# Reading the interface of a minibinder and a MoaF-like protein

The target, a MoaF-like domain-containing protein from Actinomycetes: MTGNGFAPPPQNDKIGGPSTTELAGTVIEYTYSTGNRYRMEFDPQTLTFHLLEGSAPPHTVTLPYRARLIRCELYLVTWIVKPGIHVTLLVDLAERLVHVSAMMPPNQWEFFDLGHISVVQLPEESHL

The starting design, a helical minibinder of 90 residues: HSRRRRREALRAARRLAEALEEAERRRLSRPELAEVARLARIVIEEFAELNPEFPGAEELRRAILRGAREGDQEAVREVGEDILDIARIL

This is the structural model for those sequences.
Amino acid sequence: MTGNGFAPPPQNDKIGGPSTTELAGTVIEYTYSTGNRYRMEFDPQTLTFHLLEGSAPPHTVTLPYRARLIRCELYLVTWIVKPGIHVTLLVDLAERLVHVSAMMPPNQWEFFDLGHISVVQLPEESHL
Amino acid sequence: HSRRRRREALRAARRLAEALEEAERRRLSRPELAEVARLARIVIEEFAELNPEFPGAEELRRAILRGAREGDQEAVREVGEDILDIARIL
Repeated sequence: MTGNGFAPPPQNDKIGGPSTTELAGTVIEYTYSTGNRYRMEFDPQTLTFHLLEGSAPPHTVTLPYRARLIRCELYLVTWIVKPGIHVTLLVDLAERLVHVSAMMPPNQWEFFDLGHISVVQLPEESHL
Repeated sequence: HSRRRRREALRAARRLAEALEEAERRRLSRPELAEVARLARIVIEEFAELNPEFPGAEELRRAILRGAREGDQEAVREVGEDILDIARIL
């Protein structure tokens, strides 16, 4: 049972890898190719997502997330809106891009897009 | 004209959200379920107009209308929430 010509990974191996809260205090604004514009604010345990302009009236939600540092200024971020809606975002602060893959209803349709980051606010420098 | 349709869809999304919150608190009448379905249809149709690659609009429209016709409030609520989430997330 192989998907792409090599053995599948062993079941029950370690899941994940180191996670990070380094995005805490970061704010980004970005726009998808659809024209929908968002603001995302990171706290250590949650992100707050604001639809600023798009297909629905302005809307704000706060959700738990997980993030992993891939390399300097490049983060993998995931969250679940509800069963059946899962969002994965690759946040590239260096290139000012977000890459999104979101599983959506109906029939597990994938939203797959590239957004441009128009605003980056980083947390204030800490002396501690 | 497209600006008027967009404003109509934004109003429909607001009313839909309110109606779905009410549906969590009480049973809606058949006319109320029909109104939810009408609002949901406006939202998903405008979304599909703006996003022609989206494959699910006809399925969602059929599901919300069937739920309303059958008086199936849970189906109407679930499909209505999906429509709102699509419009809000994408």

The site on the target combines strand residues, including Tyr38, Phe49, His59, Lys82, Ile85, Met104, Trp109 and Phe111, with loop residues at Thr34, Gly54 to Pro58 and Pro105 to Asn107. Every structure and outcome here comes from computation, with nothing measured at the bench.

Substitutions are always in the binder. Each variant is compared with the parent sequence, the best design so far, and is carried forward only where stated.

## 1. Position 51

Asn51, in a loop, only grazes the target's Thr34. What follows from changing asparagine 51 to valine?

The variant outperforms the starting design in silico by a wide margin and becomes the parent sequence. Val51 packs against the target's Phe111, and its neighbor Leu50 settles onto the target's Thr34. A hydrophobic side chain probably suits that aromatic ring better than a polar amide, which is costly to strip of water.

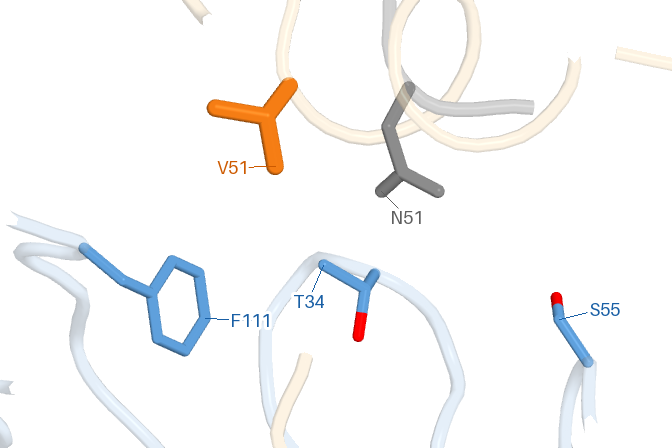
Asparagine 51 to valine near the target's Thr34, Ser55 and Phe111, with the old side chain gray, the new one orange and target residues blue. Here and below, any dashes link polar atoms that lie close in one sampled model; the description keeps to bonds found in a majority of the models.

## 2. Positions 10 and 87

Leu10, in helix 1, rests on the target's Ala56 and Pro57, while Ala87, in helix 4, brushes the target's Asn36, Leu51 and Ala56. How do leucine 10 to histidine and alanine 87 to methionine fare together?

They come out behind in the prediction. His10 keeps leucine's partners, and Met87 lies against the target's Ser55 and Ala56. Histidine may be too polar for this loop, or methionine too bulky, but their effects cannot be separated.

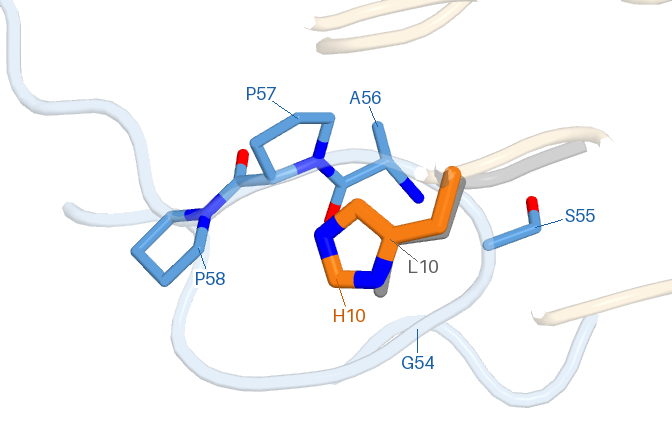
Leucine 10 to histidine beside the target's Gly54 to Pro58.

## 3. Position 63

Ala63, in helix 3, has no steady contact with the target. Does alanine 63 to arginine matter?

The prediction is essentially unchanged. Arg63 just reaches the target's Pro106, which offers its charge no partner.

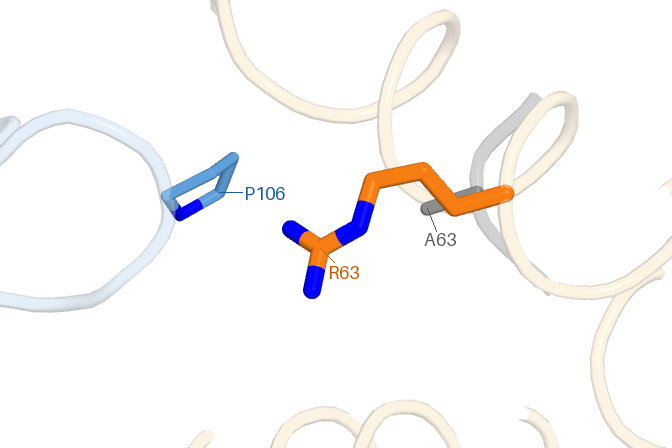
Alanine 63 to arginine near the target's Pro106.

## 4. Position 36

Val36, in helix 2, makes no lasting contact with the target. What does valine 36 to isoleucine do?

Variant and parent sequence finish about level in silico. Ile36 also stays off the target, so its extra carbon presumably adds nothing to the interface.

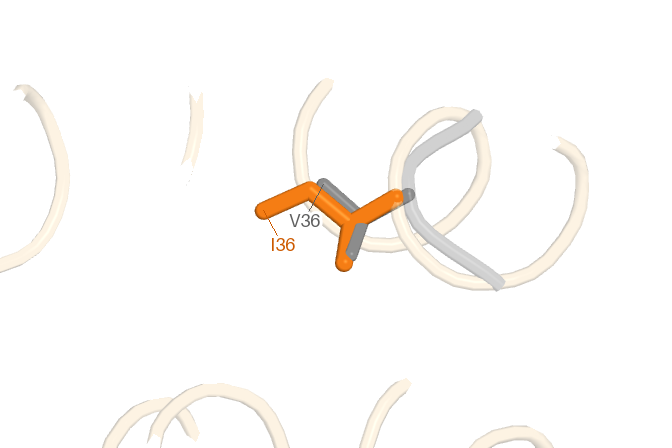
Valine 36 to isoleucine, with no target residue close enough to draw.

## 5. Position 81

Glu81, in helix 4, skims the target's Lys82. What is the effect of glutamate 81 to tryptophan?

There is little to choose between them in the prediction. Trp81 likewise only skims that lysine, and the binder's Asp85 stops packing on the target's Ile85. Neither charge nor bulk seems important at this edge.

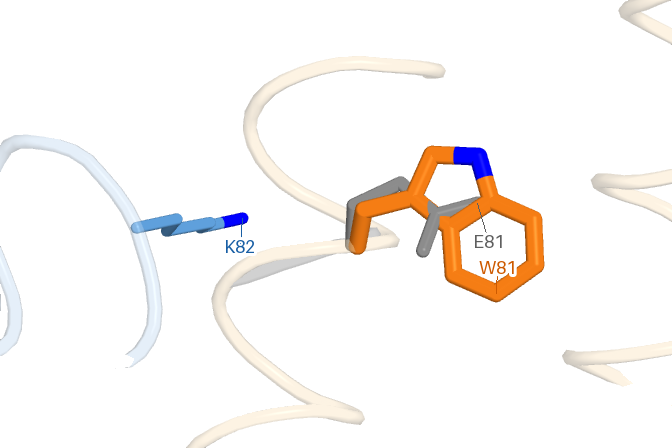
Glutamate 81 to tryptophan beside the target's Lys82.

## 6. Positions 6, 9 and 90

In helix 1, Arg6 hydrogen-bonds to the backbone of the target's Thr34, and Ala9 brushes the target's Ser55. The terminal Leu90 packs on the target's Phe111 and makes backbone hydrogen bonds to Thr34, Asn36 and Tyr38. What comes of arginine 6 to lysine, alanine 9 to serine and leucine 90 to isoleucine?

The variant comes out ahead in the prediction, and all three substitutions enter the parent sequence. Lys6 only grazes the target, Ser9 has no steady contact, and Ile90 retains the target's Phe111 and Thr34. The binder's Ala87 gains backbone hydrogen bonds to the target's Asn36 and Ser55. A reseated end of helix 4 may explain the gain, though no single substitution can claim it.

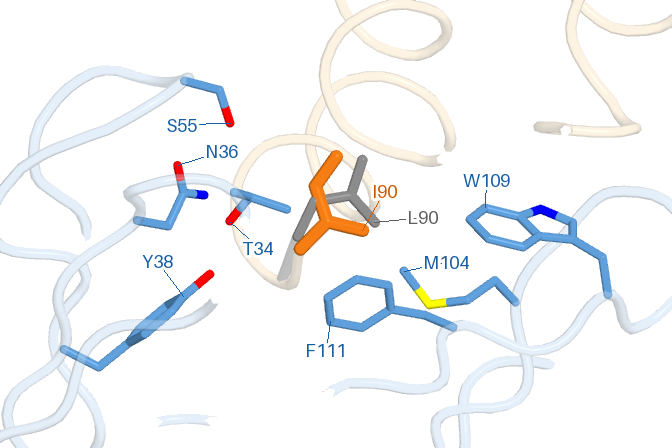
Leucine 90 to isoleucine among the target's Thr34, Asn36, Tyr38 and Phe111.

## 7. Position 66

Arg66, in helix 3, has no steady target partner. Does reversing its charge, arginine 66 to glutamate, register?

The computed result hardly moves. Glu66 also lacks a partner and is probably too remote to matter.

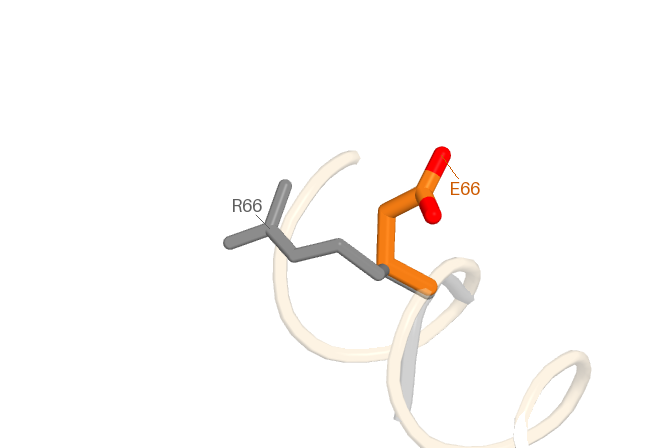
Arginine 66 to glutamate, with no target residue near enough to show.

## 8. Position 6

Lys6 lightly touches the target's Thr34. What happens on reverting lysine 6 to arginine?

The variant ties, more or less, in silico. Arg6 hydrogen-bonds to the target's Asn36 and Thr34 backbone, but such bonds may merely replace ones to water. This suggests that lysine did not drive the gain in variant 6.

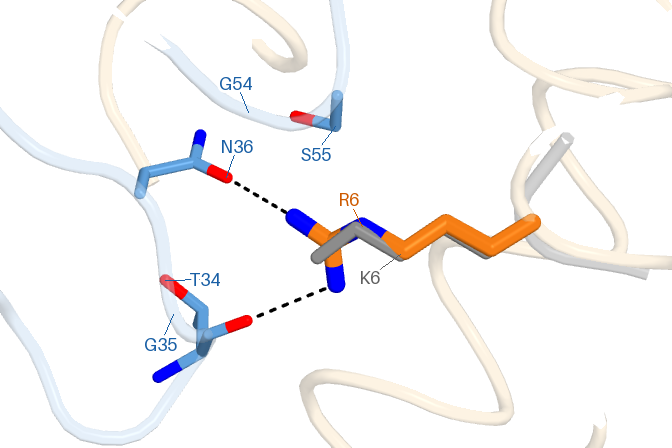
Lysine 6 to arginine near the target's Thr34, Asn36 and Ser55.

## 9. Position 85

Asp85, in helix 4, forms a salt bridge with the target's Lys82 and packs on its Ile85. How does aspartate 85 to valine compare?

It underperforms in silico. Val85 keeps the packing but cannot form the salt bridge, and the binder's Ala87 loses its hydrogen bond to the target's Asn36. New packing elsewhere does not compensate, so the charge pair probably matters. Valine is also a weak helix former.

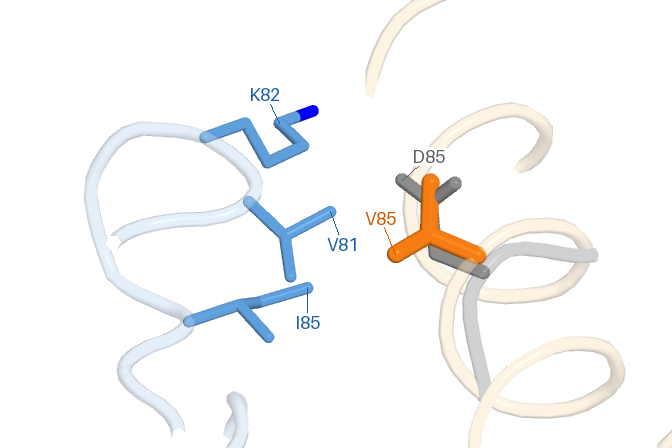
Aspartate 85 to valine facing the target's Val81, Lys82 and Ile85.

## 10. Positions 56, 85 and 88

Gly56, in a loop, grazes the target's Pro106, and Asp85 pairs with the target's Lys82. Arg88, in helix 4, packs on the target's Leu51 and His59, hydrogen-bonding to His59 and, through the backbone, to Tyr38. What results from glycine 56 to leucine, aspartate 85 to glycine and arginine 88 to tryptophan?

The prediction puts this variant behind the parent sequence. Leu56 gains packing on the target's Pro106 and Trp109, but Gly85 has no salt bridge, and Trp88 gives up the target's Leu51 and the hydrogen bond to His59. The missing salt bridge echoes variant 9, although any of the three could contribute.

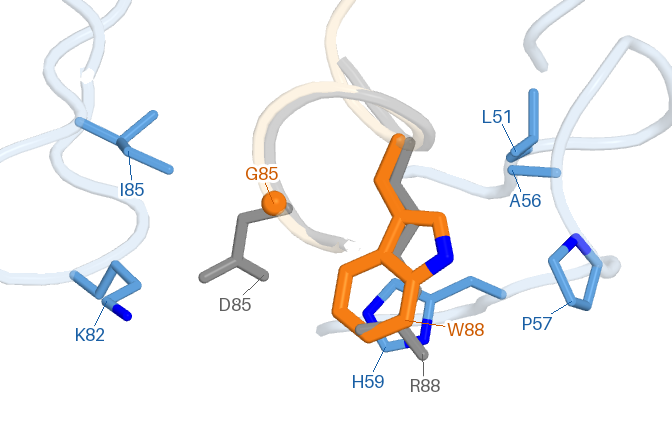
Arginine 88 to tryptophan and aspartate 85 to glycine, near the target's Leu51, His59, Lys82 and Ile85.

## 11. Position 90

Ile90 packs on the target's Phe111, with a backbone hydrogen bond to Thr34. What does isoleucine 90 to glutamine bring?

The variant falls far behind in the prediction. Gln90 lies instead against the target's Phe49 and Val81, while the binder's Val51 leaves the target's Phe111 and its Ile89 leaves the target's Met104. A polar side chain apparently cannot hold the terminus in place, and the disturbance spreads.

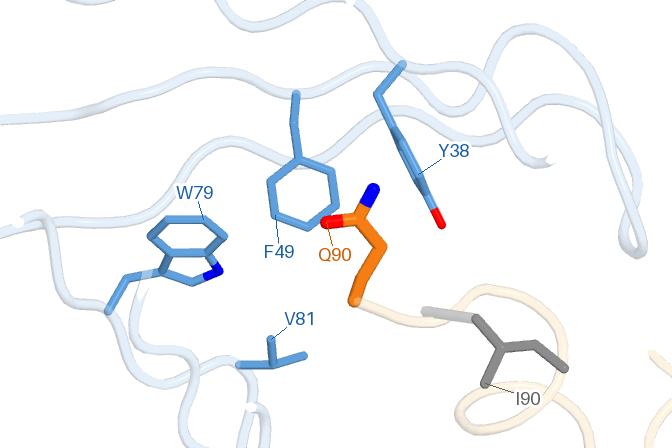
Isoleucine 90 to glutamine, with the old binder laid onto the new pose, near the target's Tyr38, Phe49, Trp79 and Val81.

## 12. Positions 59 and 90

Glu59, in helix 3, packs on the target's Pro106 and hydrogen-bonds to Asn107, while Ile90 sits on the target's Phe111. Where do glutamate 59 to leucine and isoleucine 90 to tyrosine lead?

Together they underperform badly in silico. Leu59 keeps the packing without the hydrogen bond. Tyr90 makes backbone hydrogen bonds to the target's Thr34 and Asn36 but does not pack on Phe111, and the binder's Leu50 and Val51 lose their holds on Thr34 and Phe111. Tyrosine may be too large, though the loss at position 59 could share the blame.

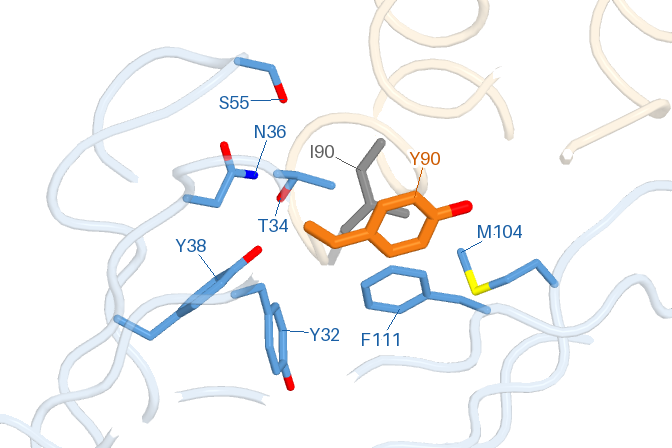
Isoleucine 90 to tyrosine among the target's Tyr32, Thr34, Asn36 and Phe111.

## 13. Positions 55 and 90

Pro55, in a loop, lies on the target's Trp109, and Ile90 on the target's Phe111. How do proline 55 to arginine and isoleucine 90 to leucine perform?

The variant roughly matches the parent sequence in the prediction. Arg55 barely reaches the target's Trp109, while Leu90 keeps Phe111 and adds backbone hydrogen bonds to Asn36 and Tyr38. Leucine seems a workable stand-in for isoleucine, and the proline looks dispensable.

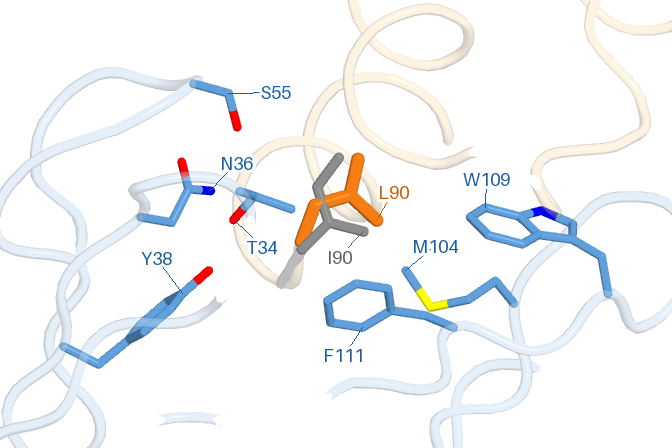
Isoleucine 90 to leucine near the target's Thr34, Asn36, Tyr38 and Phe111.

## 14. Positions 14, 81 and 90

Arg14, in helix 1, packs on the target's Pro57, Glu81 skims the target's Lys82, and Ile90 meets the target's Phe111. What about arginine 14 to valine, glutamate 81 to leucine and isoleucine 90 to valine?

A large deficit appears in silico. Each new residue keeps its predecessor's partners, yet the binder's Leu50 and Val51 come off the target's Thr34 and Phe111. Valine may be too short at position 90 to support that cluster, but a cost from the other substitutions cannot be excluded.

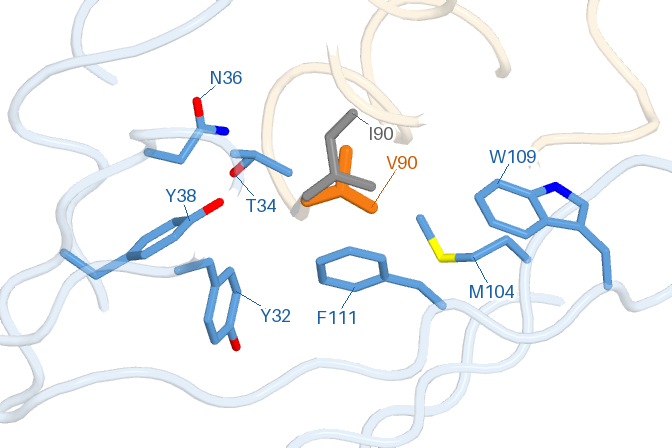
Isoleucine 90 to valine near the target's Thr34, Tyr38, Met104 and Phe111.

## 15. Positions 60 and 88

Leu60, in helix 3, packs on the target's Pro106, and Arg88 on the target's Leu51 and His59. Do leucine 60 to phenylalanine and arginine 88 to isoleucine shift the result?

The prediction stays about where it was. Phe60 extends to the target's Pro105, and Ile88 trades the hydrogen bond to the target's His59 for packing on Phe49. Both may be neutral, or their effects may cancel.

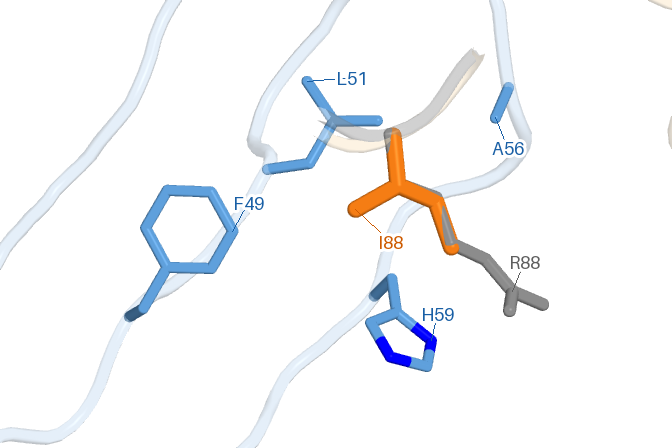
Arginine 88 to isoleucine beside the target's Phe49, Leu51, Ala56 and His59.

## 16. Positions 50 and 90

Leu50, in helix 2, rests on the target's Thr34, and Ile90 on the target's Phe111. What is the outcome of leucine 50 to arginine with isoleucine 90 to leucine?

This pair comes out behind in the prediction. Arg50 hydrogen-bonds to the target's Ser55 instead, Leu90 packs on the target's Trp109 and Phe111, and the binder's Val51 loses Phe111. Since Leu90 is tolerated in variant 13, arginine is the likelier cause, perhaps by unsettling its hydrophobic neighbor.

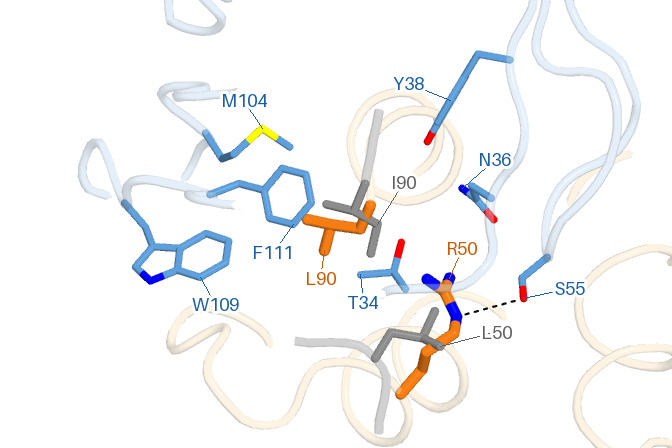
Isoleucine 90 to leucine and leucine 50 to arginine, near the target's Thr34, Ser55, Trp109 and Phe111.

## 17. Positions 55 and 88

Pro55 packs on the target's Trp109, and Arg88 on the target's Leu51 and His59. What do proline 55 to serine and arginine 88 to isoleucine do together?

The variant outperforms the parent sequence in silico and replaces it. Ser55 only brushes the target's Trp109, but the binder's Glu53 now packs on that ring and hydrogen-bonds to the backbone of the target's Phe112. Ile88 packs on the target's Phe49 and His59. Serine may let the loop settle differently, but Arg55 and Ile88 bring no gain in variants 13 and 15, so the benefit may depend on this pairing.

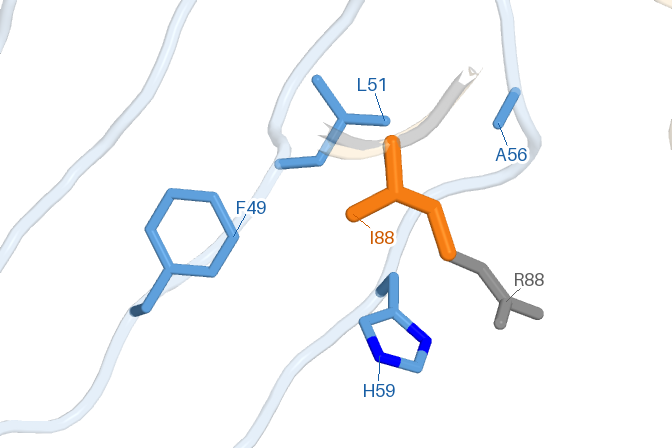
Arginine 88 to isoleucine near the target's Phe49, Leu51, Ala56 and His59.

## 18. Positions 59, 86 and 88

Glu59 packs on the target's Pro106 and hydrogen-bonds to Asn107. In helix 4, Ile86 covers the target's Met104, Pro105 and Trp109, and Ile88 the target's Phe49 and His59. What follows from glutamate 59 to leucine, isoleucine 86 to threonine and isoleucine 88 to arginine?

The variant ends up far behind in the prediction. Leu59 touches the target's Asn107 without a hydrogen bond, Thr86 loses the target's Pro105, and Arg88 loses the target's Phe49. The binder's Glu53 also lets go of the target's Trp109 and Phe112. These losses plausibly add up, though their shares are unknown.

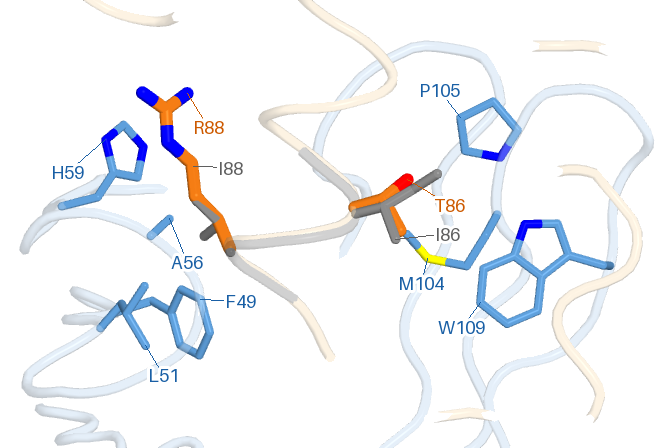
Isoleucine 88 to arginine and isoleucine 86 to threonine, near the target's Phe49, His59, Met104, Pro105 and Trp109.

## The resulting design

The best design overall is variant 17: HSRRRKRESLRAARRLAEALEEAERRRLSRPELAEVARLARIVIEEFAELVPEFSGAEELRRAILRGAREGDQEAVREVGEDILDIAIII

It carries Lys6, Ser9, Val51, Ser55, Ile88 and Ile90. It far outperforms the starting design in silico, and its interface is predicted with confidence.

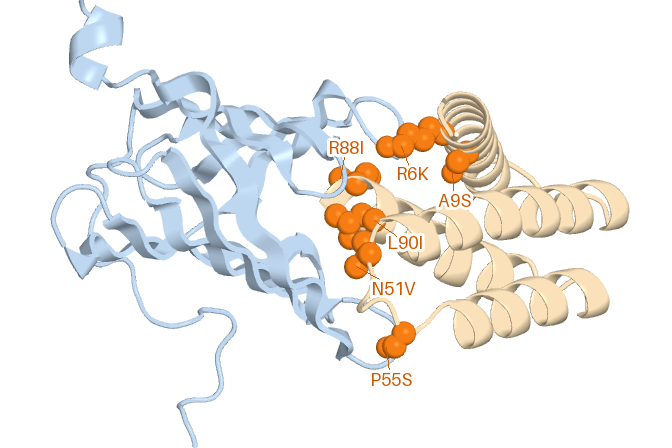
The whole final complex, with the target pale blue, the binder pale orange and side chains that differ from the start as orange spheres.

## What this target wants from a binder

Above all, the predictions favor hydrophobic cover for the target's Phe111 and Trp109. The binder supplies it with valine at 51 and isoleucine or leucine at 90, beside Leu50 on the target's Thr34. Every variant that loses the contact between binder Val51 and target Phe111 underperforms.

Along helix 4, the favored design has an aspartate at 85 for the target's Lys82, a lysine that binder Asp82 also pairs with. Isoleucines at 86, 88 and 89 cover the target's Met104, Pro105, Phe49 and Ile85, while the backbone of binder residues 87 to 90 hydrogen-bonds to the target's Thr34, Asn36, Tyr38 and Ser55. Binder Leu10 and Arg14 rest on the target's Pro57, Glu59 and Leu60 on its Pro106, and Glu53, with serine nearby at 55, reaches its Trp109 and Phe112. The substitutions tried at binder positions 6, 36, 63, 66 and 81 make little difference on their own.

The predictions most clearly disfavor glutamine at binder position 90, asparagine at 51 and valine in place of the acid at 85. On weaker evidence, from combined substitutions, they also argue against tyrosine or valine at 90, arginine at 50, leucine at 59 and threonine at 86.